Antibody recognition of ribosomal silencing factor RsfS

RsfS is a bacterial protein that suppresses translation by keeping the ribosomal subunits from joining. The site addressed here spans strands, helices and adjoining loops, and mixes aromatic and aliphatic side chains with charged ones.

Target sequence: MDQAKEMAKIAFEALEDKKGENVCAIDISSVSVLADYFVIANGNSDSQVRALVENVEEKMHKAGYAAKETEGHRSGAWVLIDFGDVIVHIFDRENRQFYNLERIWNDGKRIDDVNEL

Starting antibody Fv: VH: QVQLVESGGGVVRPGRSLRLSCAASGFTFSDYVMNWVRQAPGKGLEWVAYIFPGGGNKYYRDSVKGRFTISRDDSKNTLYLQMNSLRTEDTAVYYCARDLYDEKDAGFAGGGLDVWGLGTTVTVSS VL: DIVMTQSPLSLSVTPGEPASISCRSSQSLFVKVLMRLRDWYLQKPGHSPQLLIYLLSNLYSGVPDRFSGSGSGTEYTLKISRVEAEDVGVYYCMQSTIGVFTFGQGTKLEIK

Predicted structure:
Amino acid sequence: MDQAKEMAKIAFEALEDKKGENVCAIDISSVSVLADYFVIANGNSDSQVRALVENVEEKMHKAGYAAKETEGHRSGAWVLIDFGDVIVHIFDRENRQFYNLERIWNDGKRIDDVNEL
Amino acid sequence: QVQLVESGGGVVRPGRSLRLSCAASGFTFSDYVMNWVRQAPGKGLEWVAYIFPGGGNKYYRDSVKGRFTISRDDSKNTLYLQMNSLRTEDTAVYYCARDLYDEKDAGFAGGGLDVWGLGTTVTVSS
Amino acid sequence: DIVMTQSPLSLSVTPGEPASISCRSSQSLFVKVLMRLRDWYLQKPGHSPQLLIYLLSNLYSGVPDRFSGSGSGTEYTLKISRVEAEDVGVYYCMQSTIGVFTFGQGTKLEIK
């Protein structure tokens, strides 16, 4: 029914499937035109971050959603995947804490349980 | 009252070193991200480096990376900037600045340089 | 690398009239995600800089409410609803991005 909610749920579950840490979503649809949702996790190693990215892209692709853009930081510590209505953020632990998107976007609605999507 | 006092500036020749100090008082220094910002004569502000509580994470502008080292001694409430291989373009007033702290945002260094020192002048000339 | 363009570079204002200063940054997804990490500073003649606004629109303690910050996309704006003589100085915007803070080039505000 709601395409943005479906996309956010698929991304959230893909991050959990590969044991992403501190997986959450932020509904920013009422406060920004940038997207409807951020979906956020961190990995504990470079290889886990890559596995998280690959699984999100795979699960979204199988559901018919292709990434519009994927951007990586030169340090390898933060990957953004733009699906239009949903932007997926995959960090290492250090950059998750440093940027603290949950605080920067604290006027959005934080969602820690995928069943609430 | 919250206060930052810089020292250690001076006149030196290119290729030499200086160490700046910033003495902090009136707040719990060990809780805050700390910054160095510089201003060349007649020019705008230029961020140099910052350092996280505990001295773990350090970040530098590209033009000083490998030459400057930011450090802190939390037991002495003091921030340092070791400046090696100085160049004429490093000539500036150097400010110590406190990053705004929020316990809920531990590790957040997204802005809010709310307390500044008066600066210490570094002149690099032949 | 982020390029910050501040405009105007110089502004002459009659006391009591409004003033507006803008900053524009380069287009990127990281910049748009981090757009709220934007500050405004005032450096009065002969003084150290002072924080006016942080996190795009939050007034720092003790700053008069005639100052306001707002923005969208890659552009953000400082407004002064009624300029006073004490507002003279150079205004700087600052943007935080990945491991770097970048200041704008400054806007000198003078009283006409």
């Amino acid at each position: 029914m709601d395409q943005a909610k479906e996309m956010a749920k698929i991304a959230f579950e893909a991050l959990e499937d590969k044991k992403g840490e501190n997986v959450c979503a932020i509904d920013i649809s009422s406060v920004s035109v940038l997207a409807d949702y951020f979906v956020i996790a961190n990995g504990n190693s470079d290889s886990q971050v890559r596995a998280l990215v690959e699984n999100v892209e795979e699960k979204m692709h199988k559901a018919g959603y292709a990434a519009k853009e994927t951007e990586g930081h030169r340090s390898g510590a933060w990957v953004l995947i733009d699906f239009g209505d949903v932007i997926v953020h995959i960090f290492d632990r250090e950059n998750r804490q440093f940027y603290n998107l949950e605080r920067i976007w604290n006027d959005g609605k934080r969602i820690d349980d995928v069943n609430e999507l | 009252q919250v206060q930052l006092v810089e020292s250690g500036g001076g006149v030196v020749r290119p290729g030499r070193s200086l160490r700046l100090s910033c003495a902090a008082s009136g707040f719990t220094f060990s809780d805050y991200v700390m910054n160095w910002v510089r201003q060349a004569p007649g020019k705008g502000l230029e961020w140099v480096a910052y350092i996280f509580p505990g001295g773990g994470n350090k970040y530098y502008r590209d033009s000083v990376k490998g030459r400057f080292t930011i450090s802190r001694d939390d037991s002495k409430n003091t921030l340092y900037l070791q400046m090696n291989s100085l160049r004429t373009e490093d000539t500036a007033v150097y400010y110590c600045a406190r990053d705004l702290y929020d316990e809920k945002d531990a590790g957040f260094a997204g802005g809010g340089l709310d307390v500044w020192g008066l600066g210490t002048t570094v002149t690099v000339s032949s | 690398d982020i390029v910050m363009t501040q405009s105007p570079l110089s502004l002459s204002v009659t006391p009591g009239e409004p003033a507006s200063i803008s900053c524009r940054s380069s287009q990127s997804l990281f910049v748009k995600v981090l757009m709220r990490l934007r500050d405004w500073y005032l450096q009065k003649p002969g003084h150290s800089p002072q924080l006016l606004i942080y996190l795009l629109s939050n007034l720092y303690s003790g700053v008069p409410d005639r100052f306001s910050g707002s923005g969208s996309g890659t552009e953000y704006t400082l407004k002064i609803s009624r300029v006073e003589a004490e507002d003279v100085g150079v205004y700087y915007c600052m943007q935080s991005t990945i491991g770097v803070f970048t200041f704008g080039q400054g806007t000198k505000l003078e009283i006409k």

Residues are numbered sequentially along each chain. None of these antibodies has been made or assayed, and every structure and binding effect is a prediction. Each round modifies the parent sequence, the best design up to that point.

1. With tyrosine in place of heavy-chain Asn57 and tryptophan in place of heavy-chain Ala109, predicted affinity is about the same. Tyr57 still rests against target Glu94 but loses the asparagine's hydrogen bond to it, while Trp109 turns a glancing contact with target Phe98 into close packing. Light-chain Leu29 gains a backbone hydrogen bond to target Glu71, and light-chain Ile98 loses its packing against target Trp78. Gains and losses may cancel, and the parent sequence stands.

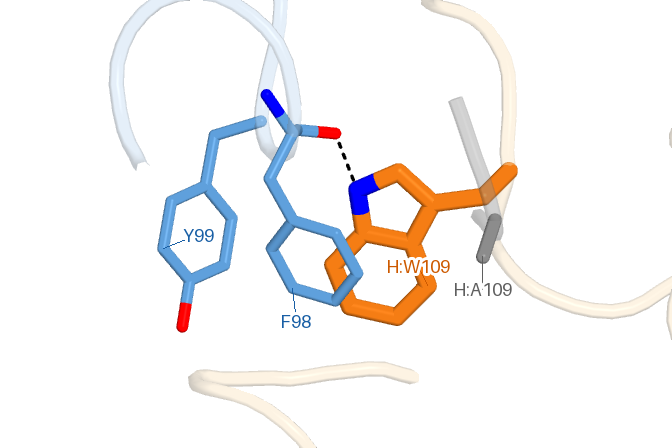
Tryptophan (orange) in place of heavy-chain Ala109 (gray), with target Phe98 and Tyr99 (blue). In every panel, a dashed line is a polar contact in that particular model; some don't hold up in repeat predictions, and the text doesn't count them.

2. Glycine in place of heavy-chain Phe108 and threonine in place of light-chain Val33 are together predicted to be very harmful. The variant has no reliably modelled position on the target and is discarded. In the parent, Phe108 only grazes the target, whereas Val33 nestles among target Phe38, Trp78, His89 and Leu101. Burying a hydroxyl in this largely nonpolar pocket is a plausible cost, although glycine could also loosen CDR-H3.

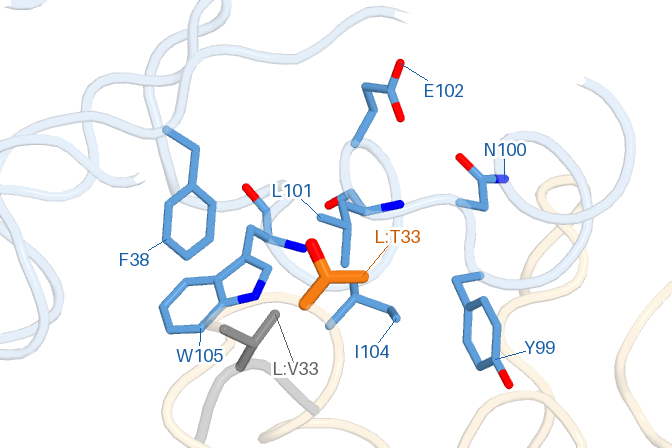
Threonine in place of light-chain Val33, overlaid on the parent's pose, with target Phe38, Leu101, Ile104 and Trp105.

3. Leucine in place of both heavy-chain Lys104 and light-chain Thr97 has little predicted effect. Position 104 makes no lasting target contact with either side chain, and position 97 continues to brush target Tyr99. The added hydrocarbon apparently finds little to cover, and neither substitution is kept.

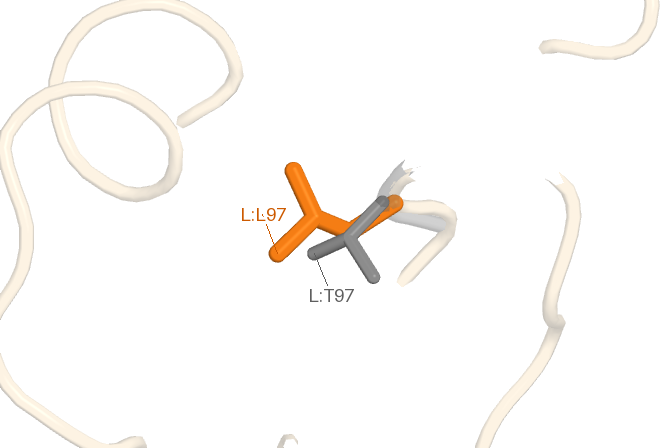
Leucine in place of light-chain Thr97, with no target residue near enough to draw.

4. Isoleucine in place of heavy-chain Ala109, paired with valine in place of light-chain Leu29, leaves the modelled interface about as good as before. Ile109 only skims target Phe98 and Arg103. The shorter Val29 keeps leucine's contact with target Leu80 but no longer reaches target Asp82, suggesting that nonpolar contact with this acid is worth little. The parent sequence is retained.

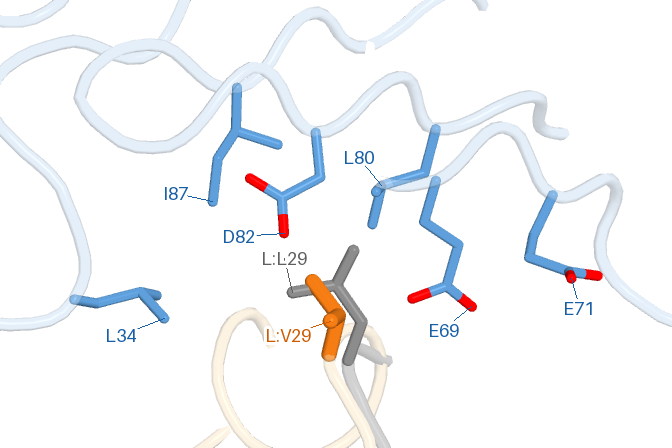
Valine in place of light-chain Leu29, with target Glu71, Leu80 and Asp82.

5. A variant with tyrosine in place of heavy-chain Asn57 and methionine in place of heavy-chain Lys104 is predicted to bind about as well as the parent. This time Tyr57 preserves the hydrogen bond to target Glu94 and adds one to target Asp92. Met104, like the lysine, has no steady partner. The extra bond may merely replace one to water, and the pair is set aside.

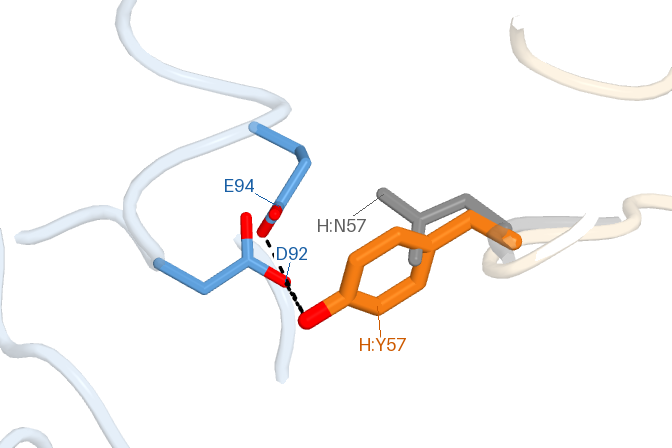
Tyrosine in place of heavy-chain Asn57, with the parent overlaid on the new pose beside target Asp92 and Glu94.

6. With serine in place of heavy-chain Asp105 and histidine in place of light-chain Val33, predicted affinity falls steeply. No dependable arrangement of the complex emerges, and the variant is dropped. Serine cannot reproduce the salt bridge from Asp105 to target Arg103, and histidine may be too large and polar for the valine's pocket. Together with round 2, this points to light-chain position 33 as sensitive, though neither round isolates it.

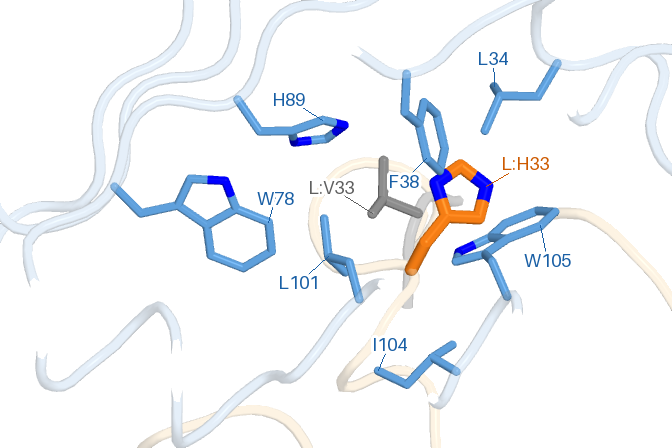
Histidine in place of light-chain Val33, overlaid on the parent's pose, with target Phe38, Trp78, His89 and Leu101.

7. Leucine in place of light-chain Lys32 and arginine in place of light-chain Ile98 are predicted to be harmless but no help. Leu32 lies against target Leu34, as the lysine does. Arg98 gives up the isoleucine's packing against target Trp78 and Tyr99 and its backbone hydrogen bond to the latter, leaving only faint contacts. Position 98 appears tolerant, and the parent sequence continues unchanged.

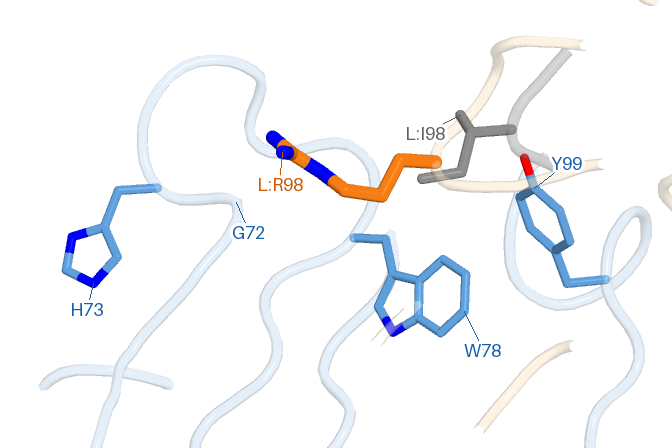
Arginine in place of light-chain Ile98, with target Gly72, His73, Trp78 and Tyr99.

8. For asparagine in place of heavy-chain Ala106 and tryptophan in place of light-chain Ile98, the predicted effect is roughly neutral. Asn106 stays at the fringe, near target Gln97 and Asn100. Trp98 keeps the backbone hydrogen bond to target Tyr99, but its ring packs against target Gly72 and His73 instead of Trp78 and Tyr99. Light-chain Val33 also reaches target Leu80. The exchange seems even, and neither substitution is adopted.

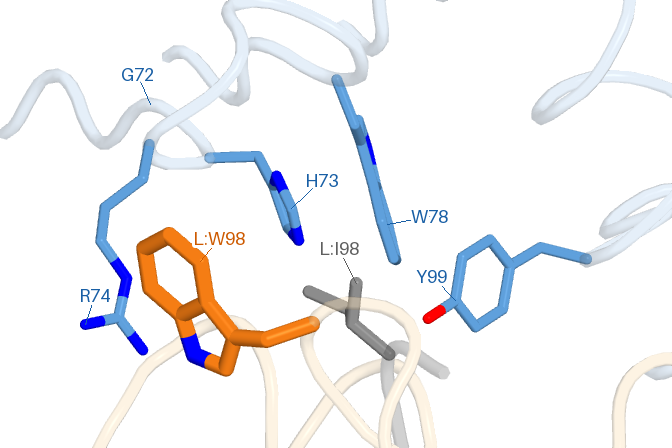
Tryptophan in place of light-chain Ile98, with target Gly72, His73, Trp78 and Tyr99.

9. Phenylalanine in place of heavy-chain Ala109, again with tryptophan in place of light-chain Ile98, leaves predicted affinity about level. Phe109 leans on target Arg103, and heavy-chain Tyr59 gains contact with target Phe98. Trp98 meets target His73 but loses the isoleucine's packing and hydrogen bond. Larger rings seem to redistribute contacts without net benefit, so the parent sequence remains.

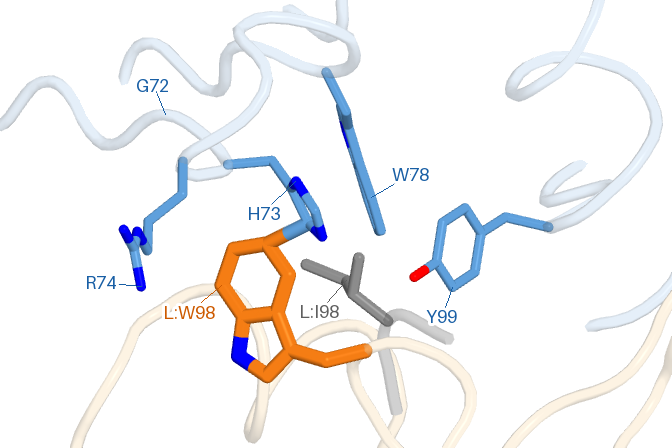
Tryptophan in place of light-chain Ile98, with target His73, Arg74, Trp78 and Tyr99.

10. With glutamine in place of heavy-chain Tyr50 and lysine in place of light-chain Leu34, the modelled interface deteriorates severely. The variant cannot be placed with confidence and is not kept. In the parent, Tyr50 lies against target Phe98, and light-chain Leu34 covers target Trp78 and Tyr99. Both substitutions bring polar groups to aromatic surfaces, probably at a cost in desolvation, and either or both could be responsible.

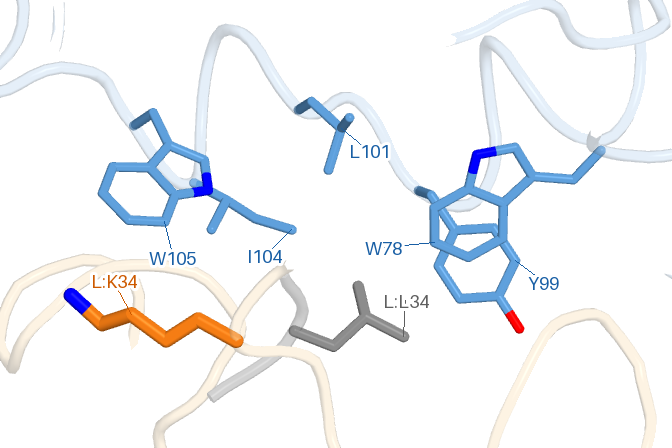
Lysine in place of light-chain Leu34, overlaid on the parent's pose, with target Trp78, Tyr99 and Leu101.

11. With aspartate in place of heavy-chain Gly107 and arginine in place of light-chain Leu29, predicted affinity rises. Where leucine simply touches target Leu80 and Asp82, Arg29 forms a salt bridge with that aspartate and hydrogen bonds to the backbone of target Leu34 and Gly84. Heavy-chain Asp107 only grazes target Arg103, but its loop gains hydrogen bonds: heavy-chain Tyr101 and the Glu103 backbone reach target Gln97, and the heavy-chain Phe108 backbone reaches target Asn100. Charge pairing and a better seated CDR-H3 may both contribute. Both substitutions enter the parent sequence.

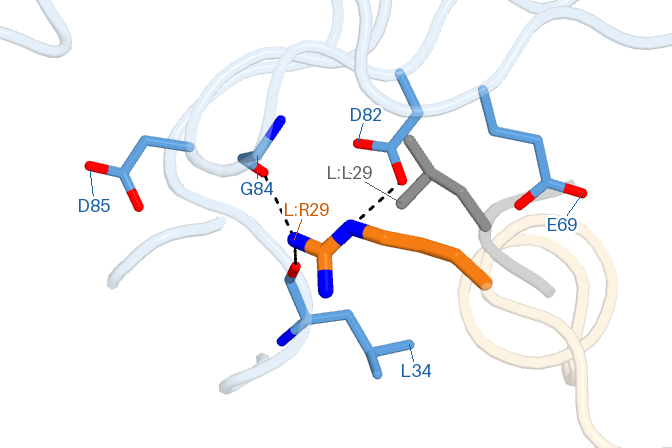
Arginine in place of light-chain Leu29, with the previous parent overlaid on the new pose beside target Leu34, Asp82 and Gly84.

12. Tyrosine in place of light-chain Leu37 and glutamine in place of light-chain Ser96 are jointly predicted to be helpful. Tyr37 retains leucine's packing against target Tyr99 and Ile104, exchanges target Trp78 for Leu101, and hydrogen-bonds to the target Tyr99 backbone. Tyrosine plausibly suits a spot where nonpolar surface adjoins exposed main chain. Gln96 packs against target Tyr99, which serine scarcely reaches. Heavy-chain Tyr50 loses a hydrogen bond to that residue, and light-chain Phe101 loses contact with target Phe98. The pair is carried forward.

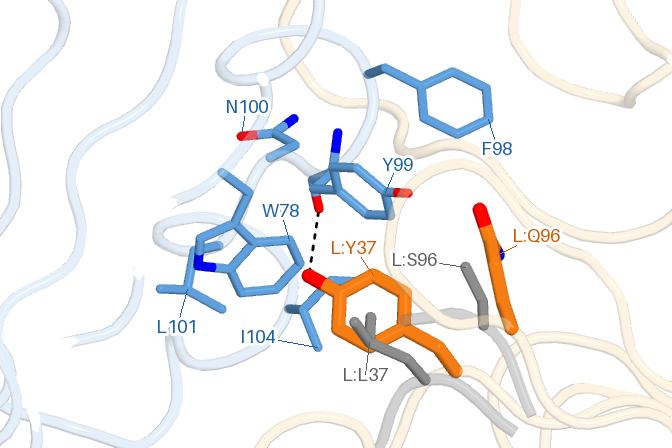
Tyrosine in place of light-chain Leu37 and glutamine in place of light-chain Ser96, with target Trp78, Tyr99, Leu101 and Ile104.

13. Tyrosine in place of heavy-chain Phe108 and proline in place of light-chain Ile98 make little difference to predicted binding. Tyr108 keeps the backbone hydrogen bond to target Asn100, and Pro98 takes over the contact with target Trp78. Target Tyr99 loses packing from light-chain Gln96 and a backbone hydrogen bond from light-chain Thr97, with no evident net penalty. The parent sequence is unchanged.

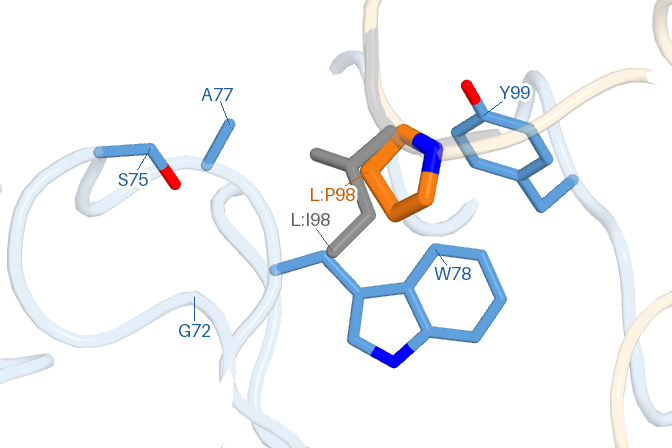
Proline in place of light-chain Ile98, with target Ala77, Trp78 and Tyr99.

14. With proline in place of light-chain Ile98 and glutamine in place of light-chain Val100, the antibody is predicted to bind better. Pro98 now lies against target Tyr99 as well as Trp78, while Gln100, like valine, has no persistent target contact. In the light chain, Arg29 gains a backbone hydrogen bond to target Glu71, Phe30 meets target Trp78 and Lys32 meets target Leu34, although Gln96, Thr97 and Gly99 each lose an interaction with target Tyr99. Since proline brings no gain with its round 13 partner, Gln100 may help indirectly, perhaps through loop shape, but the contacts do not settle this. Both substitutions are kept.

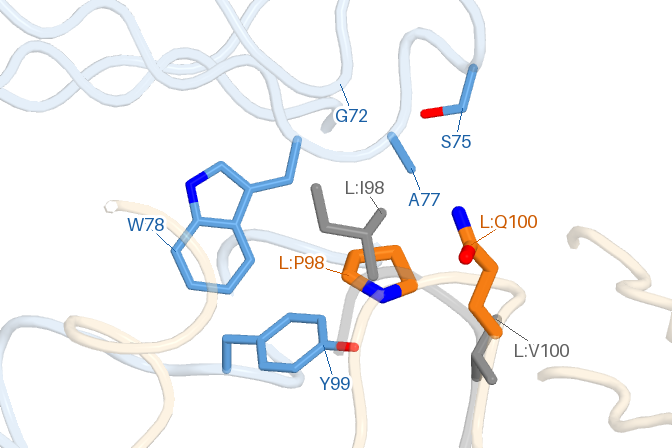
Proline in place of light-chain Ile98 and glutamine in place of light-chain Val100, with target Trp78 and Tyr99.

The best design comes from round 14 and combines heavy-chain Asp107 with light-chain Arg29, Tyr37, Gln96, Pro98 and Gln100. Its interface is modelled with confidence, and it is predicted to bind far better than the starting antibody.

Final design: VH: QVQLVESGGGVVRPGRSLRLSCAASGFTFSDYVMNWVRQAPGKGLEWVAYIFPGGGNKYYRDSVKGRFTISRDDSKNTLYLQMNSLRTEDTAVYYCARDLYDEKDADFAGGGLDVWGLGTTVTVSS VL: DIVMTQSPLSLSVTPGEPASISCRSSQSRFVKVLMRYRDWYLQKPGHSPQLLIYLLSNLYSGVPDRFSGSGSGTEYTLKISRVEAEDVGVYYCMQQTPGQFTFGQGTKLEIK

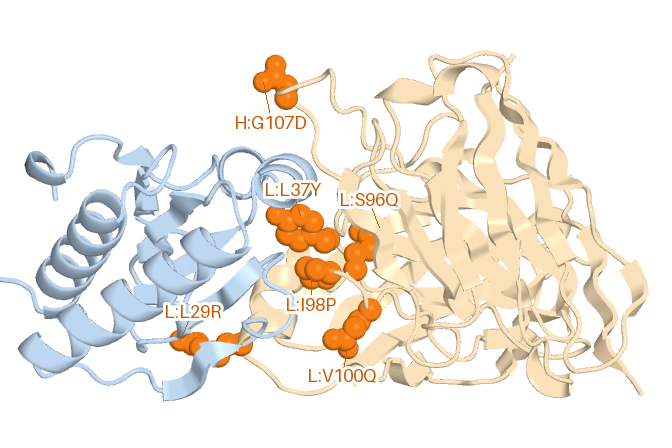
The whole final complex, with the target pale blue, the antibody pale orange and the substituted side chains as orange spheres.

The predictions favor a binder that covers the target's nonpolar surface with hydrophobic side chains. Light-chain Val33 supplies a compact group for the pocket at target Phe38 and Trp78, light-chain Leu34 and Pro98 cover target Trp78 and Tyr99, and aromatic residues such as heavy-chain Phe52 and Tyr101 meet target Phe98.

Around this core, the predictions favor matched polar groups: arginine at light-chain 29 facing target Asp82, the retained light-chain Arg36 facing target Asp107, tyrosine at light-chain 37 reaching the target Tyr99 backbone, and CDR-H3 hydrogen bonds to target Gln97 and Asn100. Because the substitutions come in pairs, individual contributions remain inferences.

The changes to avoid are polar or charged residues at light-chain 33 and 34, with caution also due for their partners in those rounds, the replacements of heavy-chain Tyr50, Asp105 and Phe108. Extra bulk at heavy-chain 57 and 109 or light-chain 98, and hydrophobic residues at heavy-chain 104, offer no predicted advantage in the combinations tried.